The target is a DUF922 domain-containing protein from Aquimonas.

Target sequence, possibly a single domain: MRRLGARLAIVAATSGLAAPAWADGAAIVVRELALPVEARSARAALARLYEDERLRAHALTRSRLTLRLELMPEARATAASADPNPGWERCPTLSQRERTASECRPRACRLSDFEVGMEIDVLIPEWQPLRTPDADELTLWEGVQTRLRQHEQRHREHAEVAAQHLHARLAERLGRVEDVDCLHLQTQLENLRETEVQNLRLRDRVFDETSAEAMKLRRRTR

Starting nanobody, numbered sequentially along the chain: QVQLQESGGGLVQAGGSLRLSCAKSGRFFFVHIMGWFRQAPGKEREFVAAIKRLFGPTNYADSVKGRFTILRDKGMNTAYLQMNSLEPEDTAVYYCAARRLRLGPTGAEIFWGQGTQVTVSS

Predicted complex (target, then binder):
Amino acid sequence: MRRLGARLAIVAATSGLAAPAWADGAAIVVRELALPVEARSARAALARLYEDERLRAHALTRSRLTLRLELMPEARATAASADPNPGWERCPTLSQRERTASECRPRACRLSDFEVGMEIDVLIPEWQPLRTPDADELTLWEGVQTRLRQHEQRHREHAEVAAQHLHARLAERLGRVEDVDCLHLQTQLENLRETEVQNLRLRDRVFDETSAEAMKLRRRTR
Amino acid sequence: QVQLQESGGGLVQAGGSLRLSCAKSGRFFFVHIMGWFRQAPGKEREFVAAIKRLFGPTNYADSVKGRFTILRDKGMNTAYLQMNSLEPEDTAVYYCAARRLRLGPTGAEIFWGQGTQVTVSS
């Protein structure tokens, strides 16, 4: 079906999403969650929004990066008849001299399958008026929500990129026989996930810091 | 080998609804994506909808968004396509597909059903 995929590059331009949807990639879900904010005025709702721990910088978009690995131990490639001796399970029971003379080296390992997932929760504040708001208050709140959604769209984009980047890193390793045992390989691959999480958090922090000055200019009615 | 069996096709009037099912059978096959494609007479096969195993995210062709819904069971042994608000332009042979992520030496494996006819009359 490679021929179909190549011709579908033109068809994908007309249908837009066919190739990415069928392409291998991270499983990404986005959920919008309402966060009620009770207040008597739009300004009071806005003030509570900026004082709430859940809404301080980095709080409105939460993400969780998930990694599932399947690793397969491999035999050493030195020779088919090199050692009919004990496998790796017997190495701890051998004497010091037997270990030195035997081939108690770490077995090779291969990443045989994986899945990368990203769950993204976007908290969207919804003002719950304690009295009937006037038109100016509704306009003010609408503007706040619009700016918040635009800001959180960037965090959502950062999380999606992080997930796809981790997926690409693992795809490069898929099927490759690595000259380390499976415990070491697992640790190495899980460190890739942790690095992606740390990089995502840094990118989000820098974005929030850069955006905070623009938000101050728009929030002078506080 | 993996076999996919579609069911639920048939004749329906415009505005009507139809539900396709696709059952996967065969040993040793863990599939990461199941989906639906369709081919109208004289046209190339086109993507309709897909669902991934992990978390169940879905994707749709623009032409069916809001009208079609893809569903699956938890084990990814059965996928469904709920088709609402059908129009004559939806007339096609609908093919189920399942995709396996990189267990072979040459990359992903794709498995196809034999297709089921959907005809939408005016």

All structures and binding outcomes here come from computed models of the complex, and none has been measured.

## Round 1: F55S

The nanobody's Phe55, in CDR2, packs against target Thr66, Gly117 and Glu119. Does F55S make a stronger binder, a weaker binder, or no change?

A weaker binder is predicted, with no reliable pose. The ring may supply packing that this design depends on. The starting sequence remains the current lead.

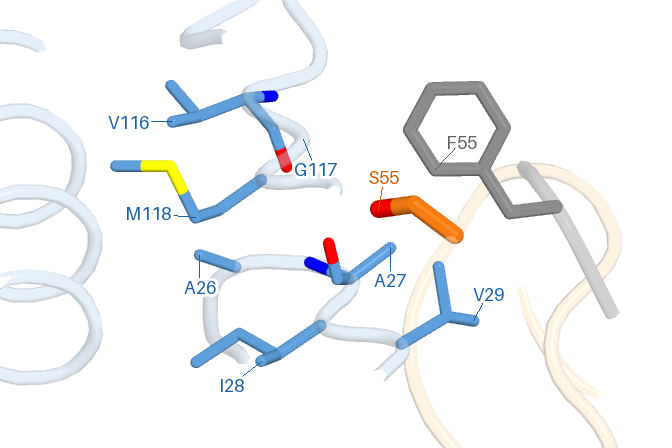
F55S overlaid on the earlier pose near Ala27, Val29 and Gly117, with the old side chain gray, the new one orange and target residues blue. Each close-up shows one of several predicted models, with close polar atoms joined by dashes; some don't hold up in repeat predictions, and the text doesn't count them.

## Round 2: K52R+P57L+P105S

In CDR2, Lys52 hydrogen-bonds to the backbone of target Gly25 and Ala26 and packs on Ala27, while Pro57 touches Ala27 and Val29. Pro105, in CDR3, has no lasting contact. Is K52R+P57L+P105S deleterious to binding?

No, it is predicted to be advantageous and becomes the current lead. Arg52 bonds to the backbone of Ala23 and Gly25 and packs on Ala21 and Ala27. Leu57 touches Val29, and Ser105 makes no steady contact. Arginine's several hydrogen-bond donors may suit this target loop, but the mutations' effects cannot be separated.

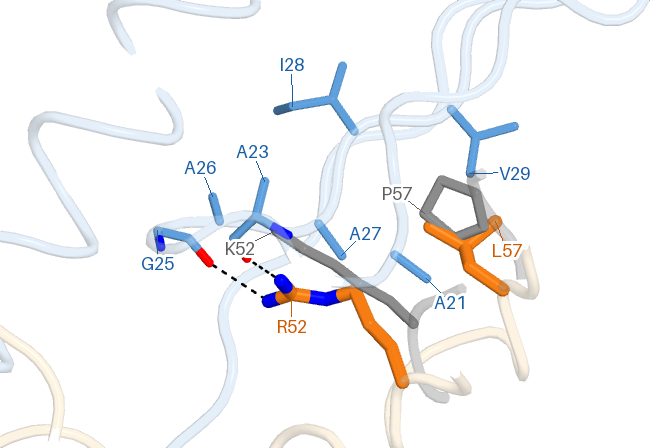
K52R and P57L beside target Ala21, Ala23, Gly25, Ala27 and Val29.

## Round 3: L57T

Leu57 rests on Val29, in a target strand. Is L57T predicted to be the better binder?

No, it is predicted worse and finds no dependable pose. Threonine is probably too short and polar for this hydrophobic contact, so Leu57 stays.

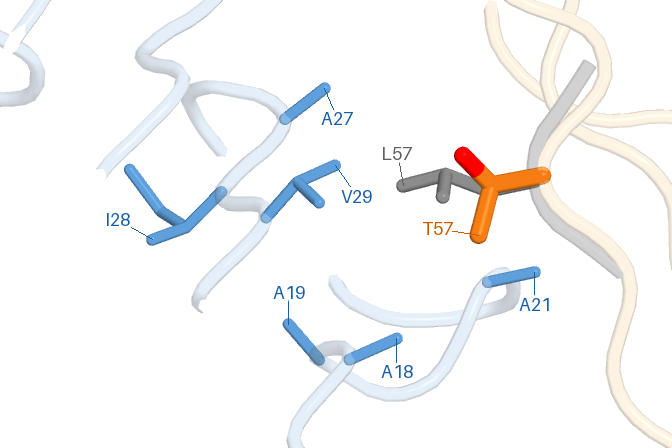
L57T overlaid on the earlier pose near target Ala21, Ala27 and Val29.

## Round 4: F55R

Phe55 now lies against target Ala27, Val29, Gly117 and Glu119. Does F55R strengthen binding, weaken it, or leave it unchanged?

Predicted binding is much weaker, and the pose is uncertain. Despite the nearby glutamate, a long, charged side chain may fit this mostly nonpolar patch poorly. The mutation is dropped.

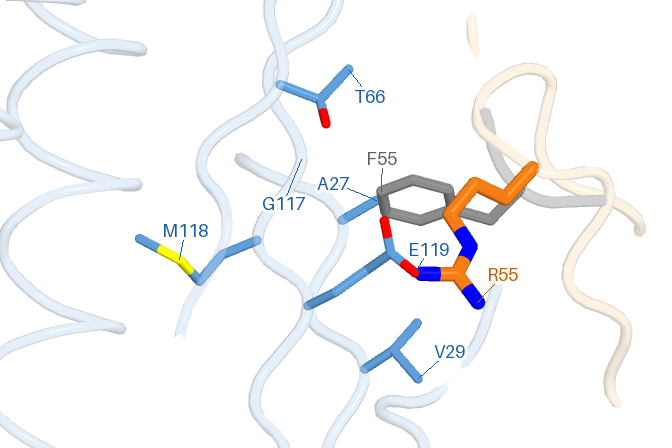
F55R overlaid on the earlier pose near target Ala27, Val29, Gly117 and Glu119.

## Round 5: F30G

Phe30, in CDR1, packs against target Glu70 and Asp113. Does F30G harm binding?

No, it improves predicted binding and becomes the current lead. Gly30 has no steady contact and His32 loses hydrogen bonds, but Arg52 gains a salt bridge to target Glu115 and a bond to the Ala21 backbone. Removing a ring from between acidic residues may let the nanobody settle differently.

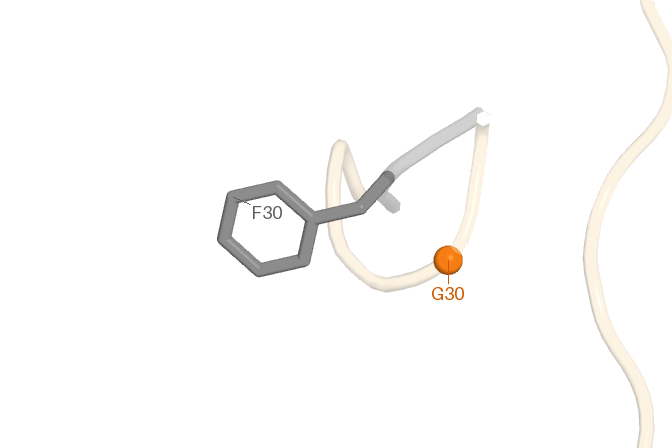
F30G with the old binder overlaid on the new pose and no target residue close enough to draw.

## Round 6: R52D+A98M+R99F

Arg52 bonds to the backbone of target Ala21, Ala23 and Gly25 and pairs with Glu115. In CDR3, Ala98 grazes target Trp22, while Arg99 bonds to the Trp22 backbone and packs on Trp22 and Asp24. Should R52D+A98M+R99F bind better?

No, it is predicted far worse, has no reliable pose and is discarded. Aspartate could repel Glu115, and neither new side chain at 52 or 99 can donate arginine's hydrogen bonds, though the blame cannot be divided.

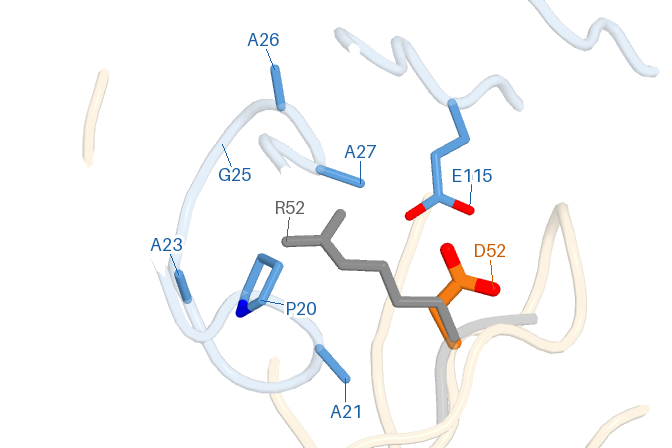
R52D overlaid on the earlier pose near target Ala21, Ala23, Gly25 and Glu115.

## Round 7: R99Y

Arg99 still contacts target Trp22 and Asp24. Is R99Y stronger, weaker, or unchanged?

It is predicted weaker, so Arg99 stays. The pose shifts, Tyr99 only brushes target Val11, and framework Phe37 loses its contact with Trp22. Arginine's reach and charge probably help hold the target loop.

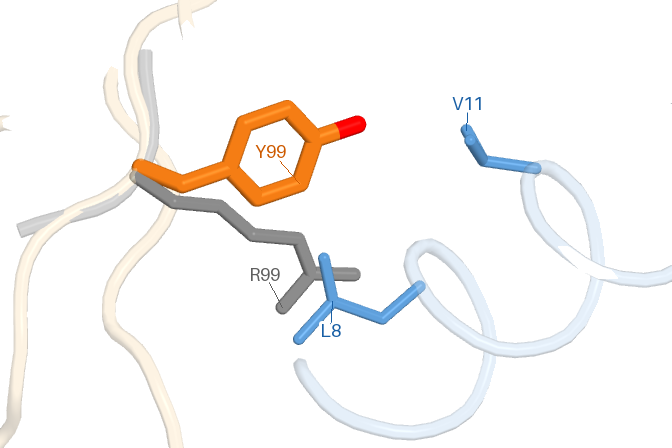
R99Y near target Leu8 and Val11, with the old binder overlaid on the new pose.

## Round 8: I33L+A97F+R99L

Ile33 in CDR1 and Ala97 and Arg99 in CDR3 all pack around target Trp22. Is I33L+A97F+R99L deleterious?

Yes, severely so in the prediction, which yields no trustworthy pose. Phe97 may crowd the tryptophan, and Leu99 cannot replace arginine's hydrogen bond. None of the three is kept.

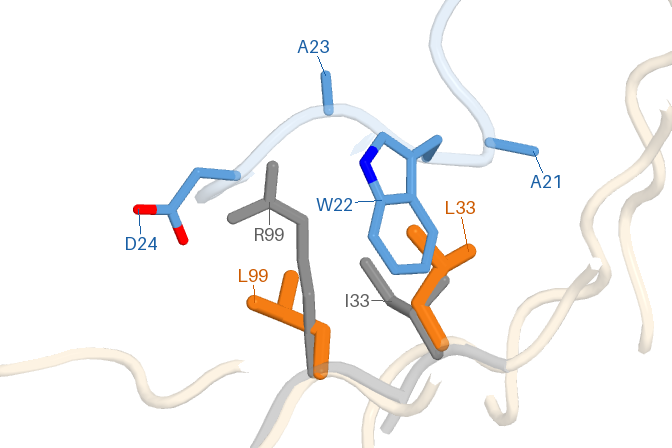
R99L and I33L overlaid on the earlier pose near target Ala21, Trp22, Ala23 and Asp24.

## Round 9: H32G+L54E+R99Y

His32, in CDR1, lightly touches target Asp113. Leu54, in CDR2, packs on Arg68, Glu70, Asp113, Phe114 and Glu115, and its backbone bonds to Arg68. Arg99 holds Trp22. Is H32G+L54E+R99Y predicted to bind better?

No, it is predicted far worse, with an uncertain pose, and is dropped. R99Y alone was less damaging, so the other mutations probably add harm. Glu54 would sit among acidic side chains.

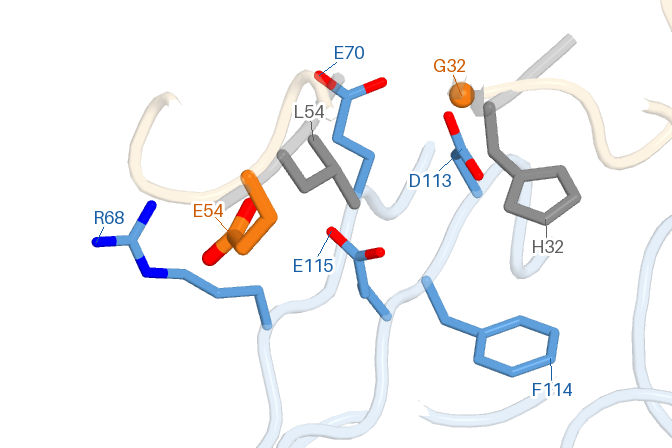
L54E and H32G overlaid on the earlier pose near target Arg68, Glu70, Asp113 and Glu115.

## Round 10: L57I+T58V+R99H

Leu57 packs on target Pro20, Ala21 and Val29, neighboring Thr58 skims Ala21, and Arg99 bonds to the Trp22 backbone. Does L57I+T58V+R99H strengthen binding, weaken it, or change nothing?

It weakens predicted binding, and the current lead stands. Ile57 retains only Val29, and Val58 still skims Ala21. His99 packs on Trp22 and Asp24 but lacks the hydrogen bond. Either loss could contribute.

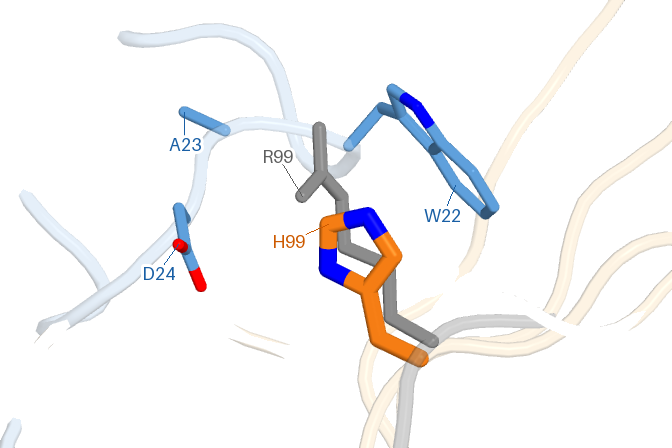
R99H beside target Trp22, Ala23 and Asp24.

## Round 11: F55S

Phe55 now packs on target Thr66, Arg68, Glu115, Val116 and Gly117, and its backbone bonds to Glu115. Is F55S deleterious here?

No, it brings a large predicted gain and becomes the current lead. Ser55 packs on Arg68 and hydrogen-bonds to Glu115, while Arg52 loses its salt bridge. The same mutation hurt in round 1, but position 55 has since moved beside Glu115, where a small hydroxyl group probably fits better.

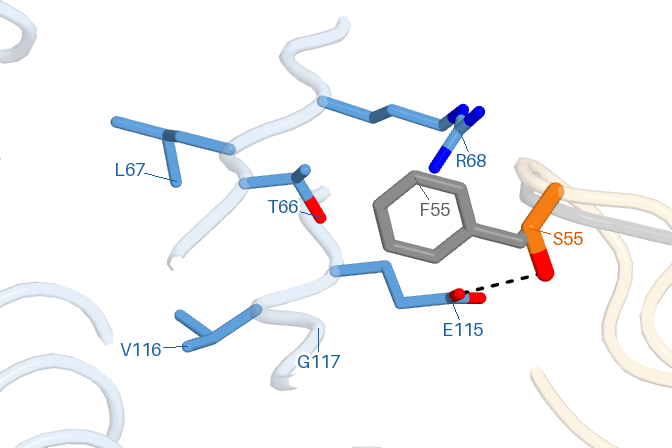
F55S beside target Thr66, Arg68, Glu115 and Gly117.

## Round 12: R53Y

Arg53, in CDR2, forms salt bridges with target Glu70 and Asp113. Is R53Y expected to be the better binder?

No, it is predicted comparable, and Arg53 stays. Tyr53 hydrogen-bonds to Glu70 and packs on both acids, and Gly30 gains a backbone bond to target Ser112. These contacts may offset the lost charge pairing.

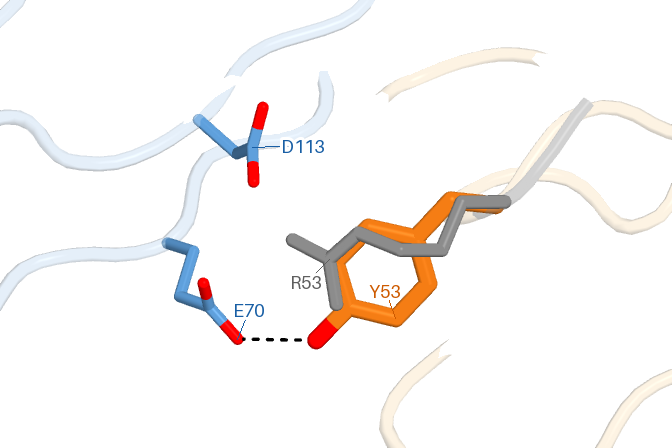
R53Y beside target Glu70 and Asp113.

## Round 13: I33A+T58I

Ile33 packs on target Ala21 and Trp22, and Thr58 skims Ala21. Is I33A+T58I stronger, weaker, or unchanged?

It is predicted stronger and becomes the current lead. Ala33 keeps the Trp22 contact, and Ile58 only grazes Ala21. Arg99 gains a salt bridge with target Asp24, and CDR3's Thr106 reaches target His167. A smaller residue at 33 may let the target loop seat better, but neither mutation was tried alone.

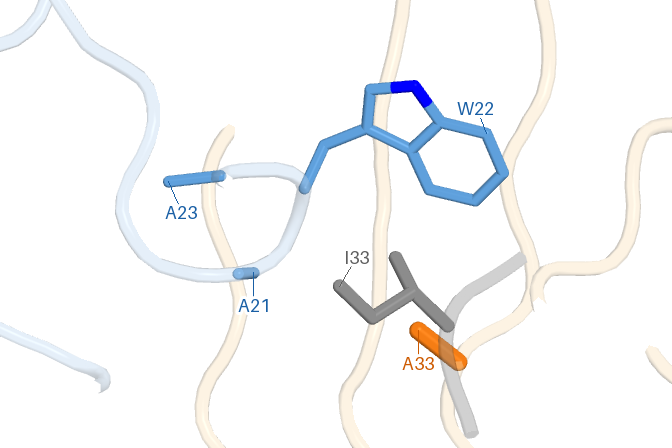
I33A beside target Ala21, Trp22 and Ala23.

## Round 14: L103V+G104K

In CDR3, Leu103 packs on target Leu174, and Gly104 makes a backbone-to-backbone hydrogen bond with Ala171, in a target helix. Does L103V+G104K harm binding?

No, it is predicted neutral and is not kept. Both contacts survive, which probably explains the tie, and Lys104 touches Glu172 without evident benefit.

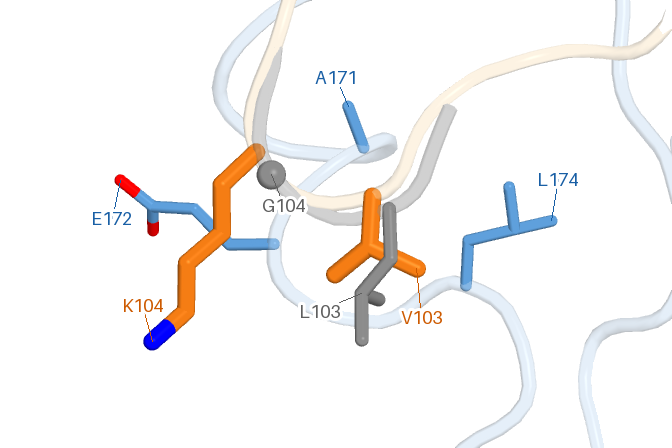
G104K and L103V beside target Ala171, Glu172 and Leu174.

## What the target wants

The best design comes from round 13 and carries F30G+I33A+K52R+F55S+P57L+T58I+P105S. It is predicted to bind far better than the start, with a confidently modelled interface.

Final nanobody: QVQLQESGGGLVQAGGSLRLSCAKSGRFFGVHAMGWFRQAPGKEREFVAAIRRLSGLINYADSVKGRFTILRDKGMNTAYLQMNSLEPEDTAVYYCAARRLRLGSTGAEIFWGQGTQVTVSS

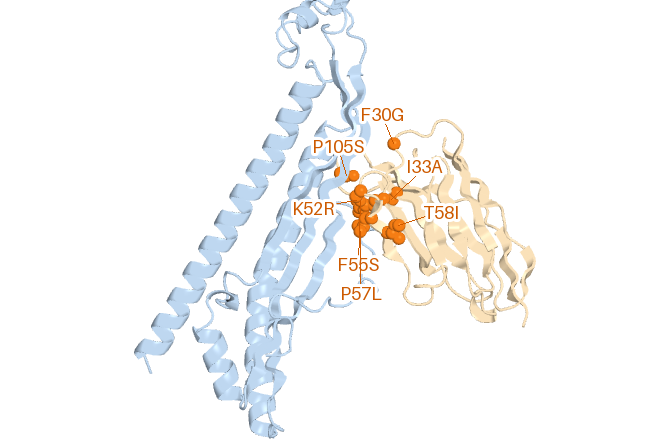
The final complex, with the target pale blue, the binder pale orange and side chains that differ from the start as orange spheres.

The predictions favor a roomy hydrophobic pocket for target Trp22, lined by the nanobody's Ala33, Phe37, Ala50 and Ala97. Arginines at 52 and 99 donate hydrogen bonds to the surrounding target loop, and every variant lacking Arg99 fared worse.

Along the target's strands, the models favor leucine at 54 and 57 for packing, glycine over phenylalanine at 30, and serine at 55 once it sits beside Glu115. Position 53 accepts arginine or tyrosine, and positions 103 and 104 tolerate some change.

The predictions argue against arginine at 55 and threonine at 57. Less certainly, since these mutations came in groups, they disfavor extra bulk around Trp22 and acidic residues facing the target's Glu70, Asp113 and Glu115.